User: The target is a MarR family transcriptional regulator from Actinomycetes: MPPSPDDDLGELIVRAARSLRGRWREVLEPWDLSPHQARALGVVGRAEGLRLSALAEGLRIAPRSATEVVDGLAGRGLVERVPDPTDRRAVLVQLTDEGRRVQAEVSAARAADARAALGRIPADERAELARLLRRFVDG
The starting binder is a nanobody, numbered sequentially along its chain: EVQLVESGGGLVQAGGSLRLFCAASGFTVSDYHMAWLRQAPGKRREWVALILKSGSTLYADSVKDRFTISRDNAKNTVSLQMNSLKPEDTAIYFCARGGPGRGSLWGQGTQVTVSS

This is the structural model for those sequences.
């Protein structure tokens, strides 16, 4: 029995996501970053100071795992912990200048990789695909 | 001995082309991610082009569609074809094993100067 168009579409989305994730892992190797570290740089970079608990939630990982990610990035000078000006007992994580530069480079490299991976699809069709996927994920 | 030697730099007019070469010894280039980086006077070193172990190539936006990174496994070299050169491309260009991250092996660099 042939699968329905909806069954095929769901499987194709999953396969595409897995393929892109595999590519992203390799793309990160020149920067010596793990996938969690790269995601953390992105989340921290979009925030202007972010508590460790908020980072753990944004990454959907355990708080201890978020601590390890931040420690690794801090040890590389990419992030820093600063006191929360609104709550002296709290600590915020933010990008350093080097962290901003590395995050921008990694973001550009991932974008370049996505364009290369999807380049066989004409630009107008890529734009429509993006529109449809946004409707799907945004609801 | 592990070593990278860049060559092919020089003076070129805007709109011109130049091809850089990176000769590697002591390791096989296809076993590593390889990169071209550049540093203009007074600026930080920046990533220009990567060729990953898989053969996939990536470019910084400033050089996309103008520069092409490639490797020649028989000669154990990496090259950078630079077309449509602009004065802002003036820099010392470095070949790197492992990419822009820390712990990368770097060559001595080759000067590219683009005149108006």
């Amino acid at each position: 029995m042939p699968p329905s168009p909806d069954d095929d579409l769901g499987e194709l989305i999953v396969r595409a996501a897995r393929s892109l994730r595999g590519r992203w892992r390799e793309v990160l190797e020149p920067w010596d970053l793990s996938p969690h570290q790269a995601r953390a740089l992105g989340v921290v970079g979009r925030a202007e100071g972010l508590r460790l608990s908020a980072l753990a939630e944004g990454l959907r990982i355990a708080p201890r795992s978020a601590t390890e990610v931040v420690d690794g990035l801090a040890g590389r000078g990419l992030v820093e912990r600063v006191p929360d000006p609104t709550d002296r007992r709290a600590v915020l994580v933010q990008l350093t200048d080097e962290g901003r530069r590395v995050q921008a480079e990694v973001s550009a490299a991932r974008a370049a990789d996505a364009r290369a991976a999807l380049g066989r699809i004409p630009a107008d069709e890529r734009a429509e695909l993006a529109r449809l996927l946004r409707r799907f994920v945004d609801g | 001995e592990v070593q990278l030697v860049e060559s092919g730099g020089g003076l070129v007019q805007a709109g011109g082309s130049l091809r850089l070469f990176c000769a590697a010894s002591g390791f096989t280039v296809s076993d590593y991610h390889m990169a071209w980086l550049r540093q203009a006077p007074g600026k930080r070193r920046e990533w220009v082009a990567l060729i990953l172990k898989s053969g996939s190539t990536l470019y910084a936006d400033s050089v996309k569609d103008r520069f092409t990174i490639s490797r020649d496994n028989a000669k154990n070299t990496v090259s950078l074809q630079m077309n449509s050169l602009k004065p802002e491309d003036t820099a010392i260009y470095f070949c790197a094993r492992g990419g822009p991250g820390r712990g990368s092996l770097w060559g001595q660099g080759t000067q590219v100067t683009v005149s108006s």
How does it sit?

Reply: It lies against target helices. Binder Leu50, Leu52 and Leu58 in CDR2, with framework Trp47, cover a patch including target Val27, Pro30, Trp31, Ala109 and Ala112, bordered by charged residues. All structures and changes in binding here are computed, not measured.

User: What do Ser56Arg in CDR2 and Arg102Lys in CDR3 do? Ser56 has no steady contact, while Arg102 pairs with target Asp32 and packs against Arg76.

Reply: Together they give a predicted gain and enter the parent sequence, the best so far. Arg56 forms salt bridges with target Glu26 and Asp113, while Lys102 makes no lasting contact. The new bridges probably help, though neither change is isolated.

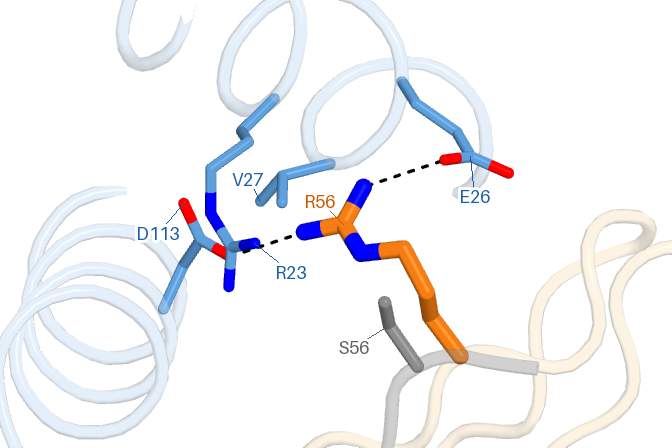
Ser56Arg near target Arg23, Glu26, Val27 and Asp113, with the old side chain gray, the new orange and the target blue. Only one of the repeated predictions is pictured each time, with dashes for its possible hydrogen bonds; the discussion ignores those that don't recur across predictions.

User: And Leu52Phe with Leu58Tyr? Leu52 touches target Glu26 and Pro30; Leu58 touches Val27, Ala112 and Asp113.

Reply: This design is a far poorer predicted binder, with no reliable placement. One or both rings may be too bulky.

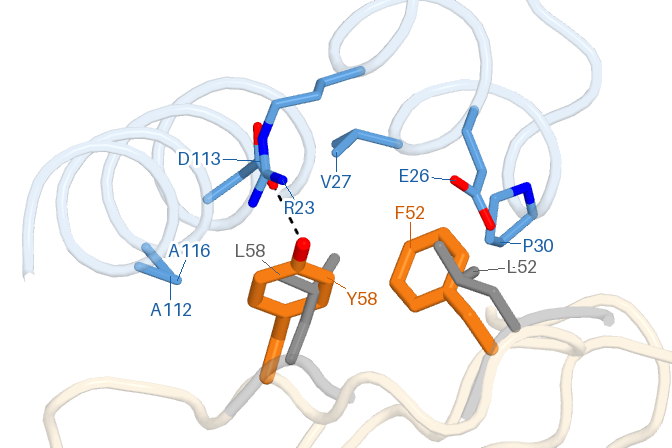
Leu58Tyr and Leu52Phe, with target Glu26, Val27, Pro30, Ala112 and Asp113.

User: What about Leu52Phe alone, at that contact with target Glu26 and Pro30?

Reply: The calculation favors it, so it is kept. Phe52 also reaches target Val27, and binder Leu58 adds Ala109. The ring seems to cover the nonpolar patch more fully, which implicates Tyr58 in the previous loss.

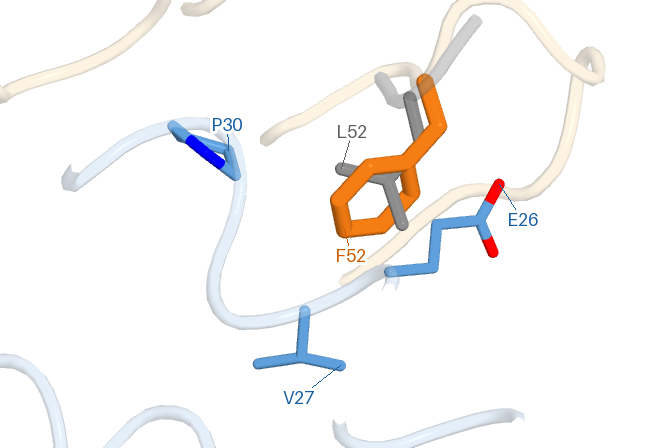
Leu52Phe beside target Glu26, Val27 and Pro30.

User: Arg56 now hydrogen-bonds to the backbone of target Arg23, besides its two salt bridges. How does Arg56Lys fare?

Reply: The modelled interaction gets weaker. Lysine keeps both bridges but loses the backbone bond, suggesting that arginine's branched, donor-rich tip matters beyond its charge.

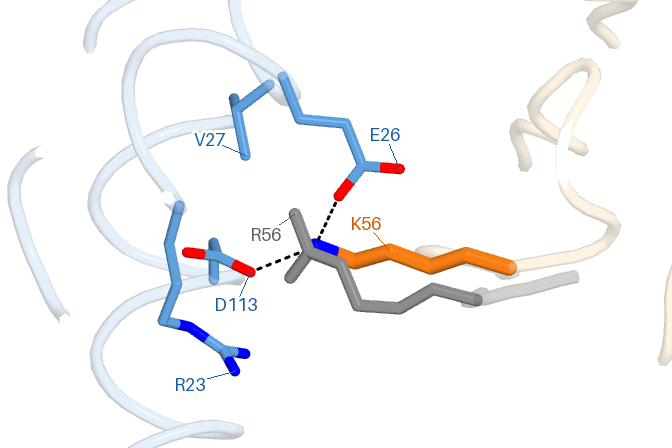
Arg56Lys among target Arg23, Glu26, Val27 and Asp113.

User: Ser54 in CDR2 hydrogen-bonds to target Glu26. What happens with Ser54Arg?

Reply: Predicted binding is essentially unchanged, and the parent sequence stays. Arg54 only grazes Glu26, so serine's bond appears dispensable.

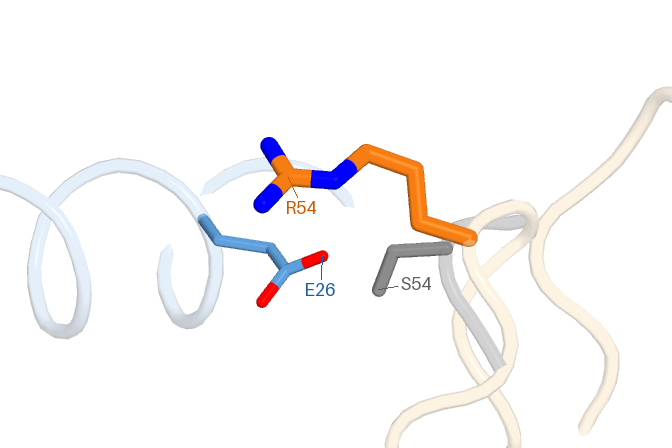
Ser54Arg beside target Glu26.

User: Suppose Ser54Arg, at that Glu26 contact, comes with Lys102Arg, where lysine has no steady partner?

Reply: The predicted effect is neutral. Arg54 brushes target Glu26, and Arg102 brushes Arg76 and Glu98, probably too lightly to matter.

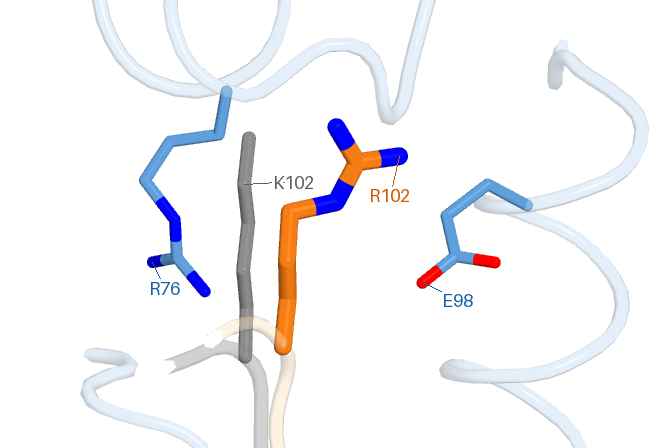
Lys102Arg near target Arg76 and Glu98.

User: Phe52 rests on target Glu26, Val27 and Pro30. What does Phe52Met do?

Reply: It brings a predicted loss. Methionine misses Val27, while binder Arg56 loses its backbone bond and Leu58 its contact with target Ala109. A rigid ring may both fill this spot and steady its neighbors.

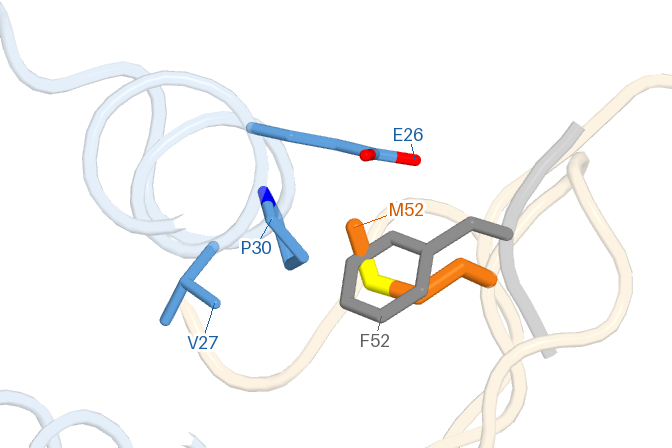
Phe52Met against target Glu26, Val27 and Pro30.

User: How about Phe52Trp, Arg56Glu and Pro100Ile? Phe52 covers that patch, Arg56 bridges the two target acids, and Pro100 in CDR3 leans on target Trp31.

Reply: The combination is strongly disfavored by the calculation, and no dependable pose emerges. Glu56 would plausibly repel target Glu26 and Asp113, but the other changes may contribute.

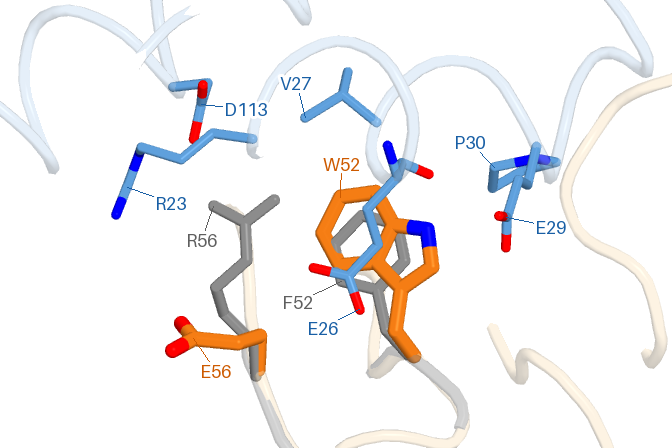
Phe52Trp and Arg56Glu laid onto the earlier pose, with target Arg23, Glu26, Val27, Pro30 and Asp113.

User: And Ser54Arg, Arg56Gln and Leu58His? Ser54 and Arg56 both hold target Glu26, and Leu58 packs against Val27, Ala109, Ala112 and Asp113.

Reply: The predicted loss is large. Arg54 pairs with Glu26, but Gln56 makes no salt bridges, and His58 leaves Val27, Ala112 and Asp113 to sit on Ala108 and Ala109. Binder Asp61 also loses its bridge to target Arg115. One new ion pair apparently cannot cover all that.

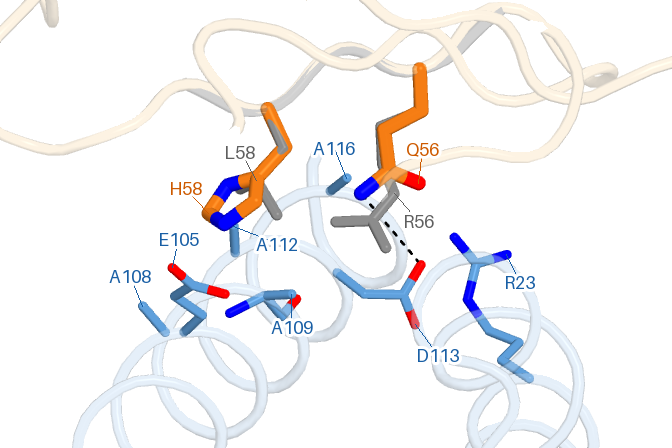
Leu58His and Arg56Gln, with the old binder laid onto the new pose, near target Arg23, Ala108, Ala109, Ala112 and Asp113.

User: Gly98 in CDR3 just skims target Pro30. What comes of Gly98Phe?

Reply: Modelled binding holds about level, so it is not kept. Phe98 packs against Pro30, but binder Pro100 loses target Trp31, perhaps an even trade.

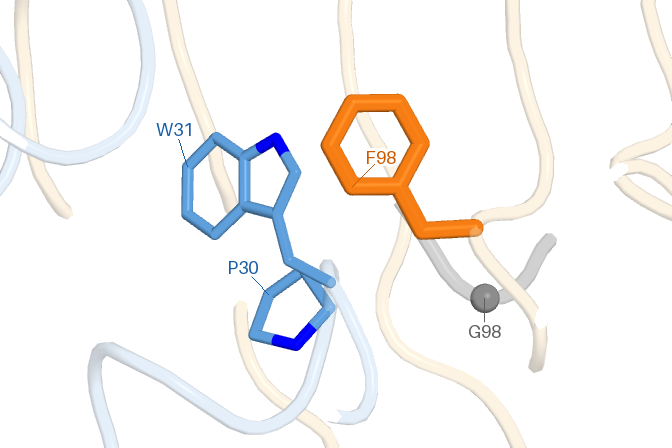
Gly98Phe near target Pro30 and Trp31.

User: What of Ser54Asn with Tyr59Thr? Ser54 bonds to target Glu26, and Tyr59 in CDR2 lightly touches Ala112.

Reply: The predicted effect is negative. Both new residues only graze those partners, and binder Arg56 loses its bond to the target Arg23 backbone. That may be the cost, though either change could cause it.

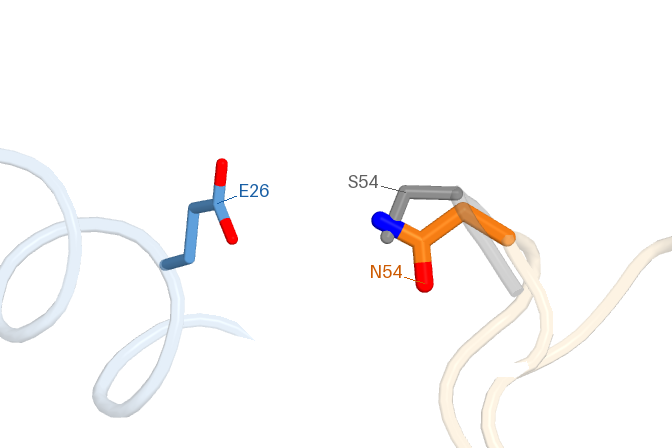
Ser54Asn beside target Glu26.

User: How do Arg56Asn, Leu58Arg and Gly101Ala fare? Arg56 holds its salt bridges, Leu58 lies on the nonpolar patch, and Gly101 in CDR3 bonds backbone to backbone with target Pro30.

Reply: They make a much poorer predicted binder, whose position is uncertain. Removing the charge at 56 and placing one on the nonpolar patch could both hurt, and alanine's share is unknown.

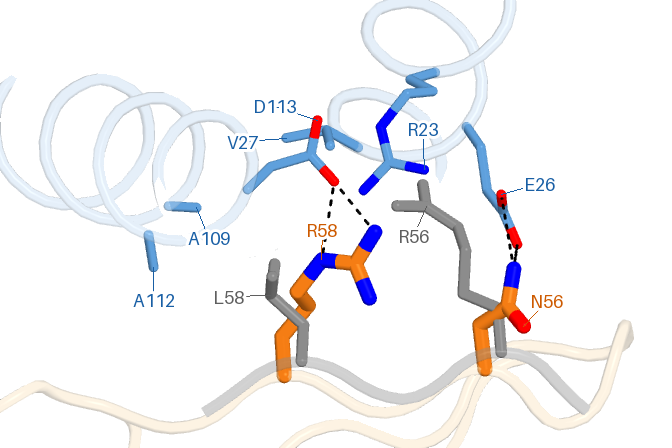
Leu58Arg and Arg56Asn, with target Arg23, Glu26, Val27, Ala109, Ala112 and Asp113.

User: And Arg56Ala with Tyr59Trp, replacing the link to target Arg23, Glu26 and Asp113 and the faint touch on Ala112?

Reply: The modelled interaction gets far weaker, and the binder shifts. Ala56 merely brushes target Ala116, Trp59 finds no steady partner, and binder Asp61 loses target Arg115. Losing arginine's network is the likeliest cause.

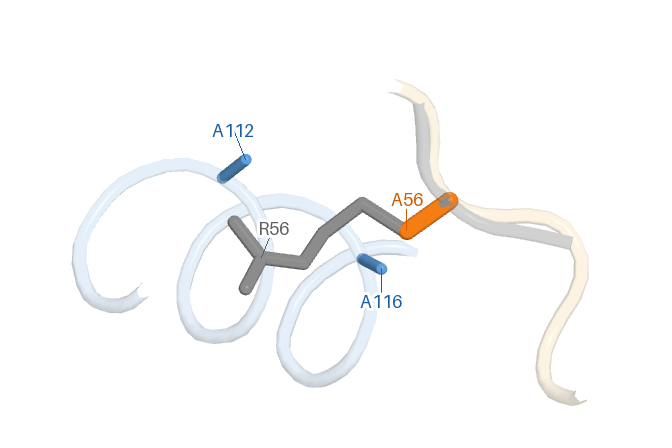
Arg56Ala, with the old binder laid onto the new pose, near target Ala112 and Ala116.

User: What about Ser54Arg, Tyr59Ile and Gly99Asp? Ser54 bonds to target Glu26, Tyr59 grazes Ala112, and Gly99 in CDR3 grazes Pro30.

Reply: This is a better predicted binder and becomes the parent sequence. Arg54 now pairs with Glu26, while Ile59 stays peripheral. Asp99 bonds backbone to backbone with Pro30, packs against target Trp31 and bridges to Arg101, despite nearby Glu98 and Glu105. Since Ser54Arg alone is neutral, Asp99 is a plausible contributor, but it is not isolated.

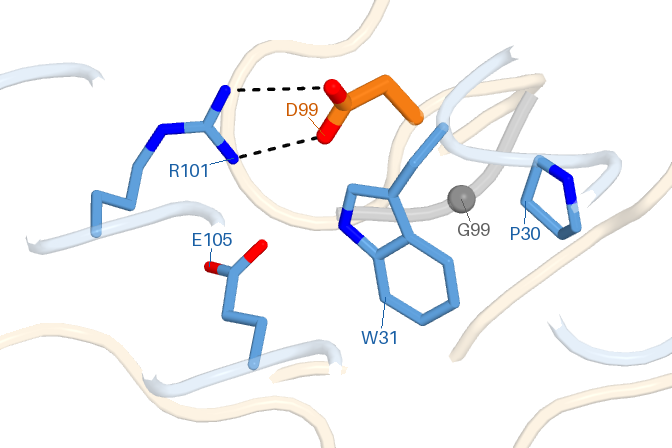
Gly99Asp, with the old binder laid onto the new pose, near target Pro30, Trp31, Arg101 and Glu105.

User: With Arg54 paired to target Glu26, what does Arg54His do?

Reply: The predicted effect is strongly negative. His54 has no stable contact, and binder Arg56 loses its backbone bond. Shorter and mostly uncharged, histidine presumably cannot sustain this arrangement.

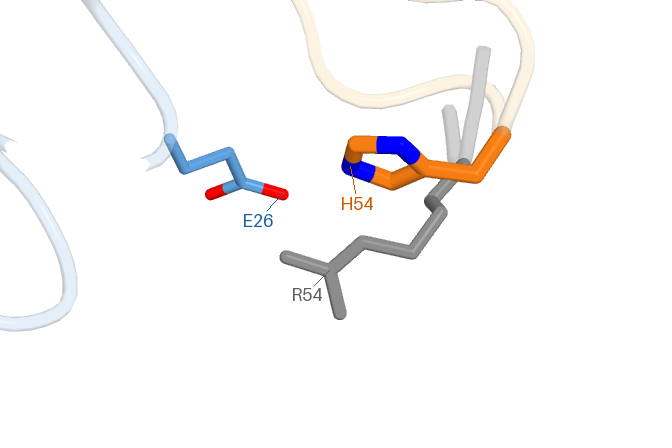
Arg54His beside target Glu26.

User: Which design is best overall, and what does this target want?

Reply: The best carries Leu52Phe, Ser54Arg, Ser56Arg, Tyr59Ile, Gly99Asp and Arg102Lys, and is a far better predicted binder than the start: EVQLVESGGGLVQAGGSLRLFCAASGFTVSDYHMAWLRQAPGKRREWVALIFKRGRTLIADSVKDRFTISRDNAKNTVSLQMNSLKPEDTAIYFCARGDPGKGSLWGQGTQVTVSS

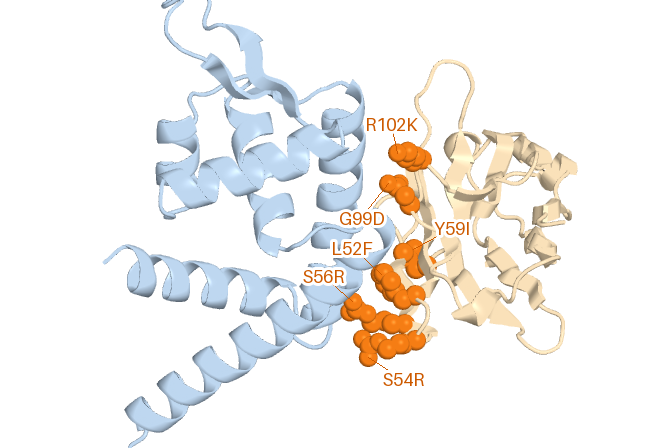
The final complex, with the target pale blue, the binder pale orange and the changed side chains as orange spheres.

The predictions favor a nonpolar center edged by matched charges. Binder Phe52 covers target Val27 and Pro30, while Leu58 and Trp47 pack around Ala109. Position 56 wants arginine, reaching target Glu26, Asp113 and the Arg23 backbone. Binder Asp61 pairs with target Arg115, and Arg54 and Asp99 add salt bridges in the favored combination, whereas 59 and 102 make little contact.

The calculations argue against leucine or methionine at 52, histidine at 54 and even lysine at 56. Short or acidic residues at 56, and aromatic or charged ones at 58, also look best avoided, though they appear only alongside other changes.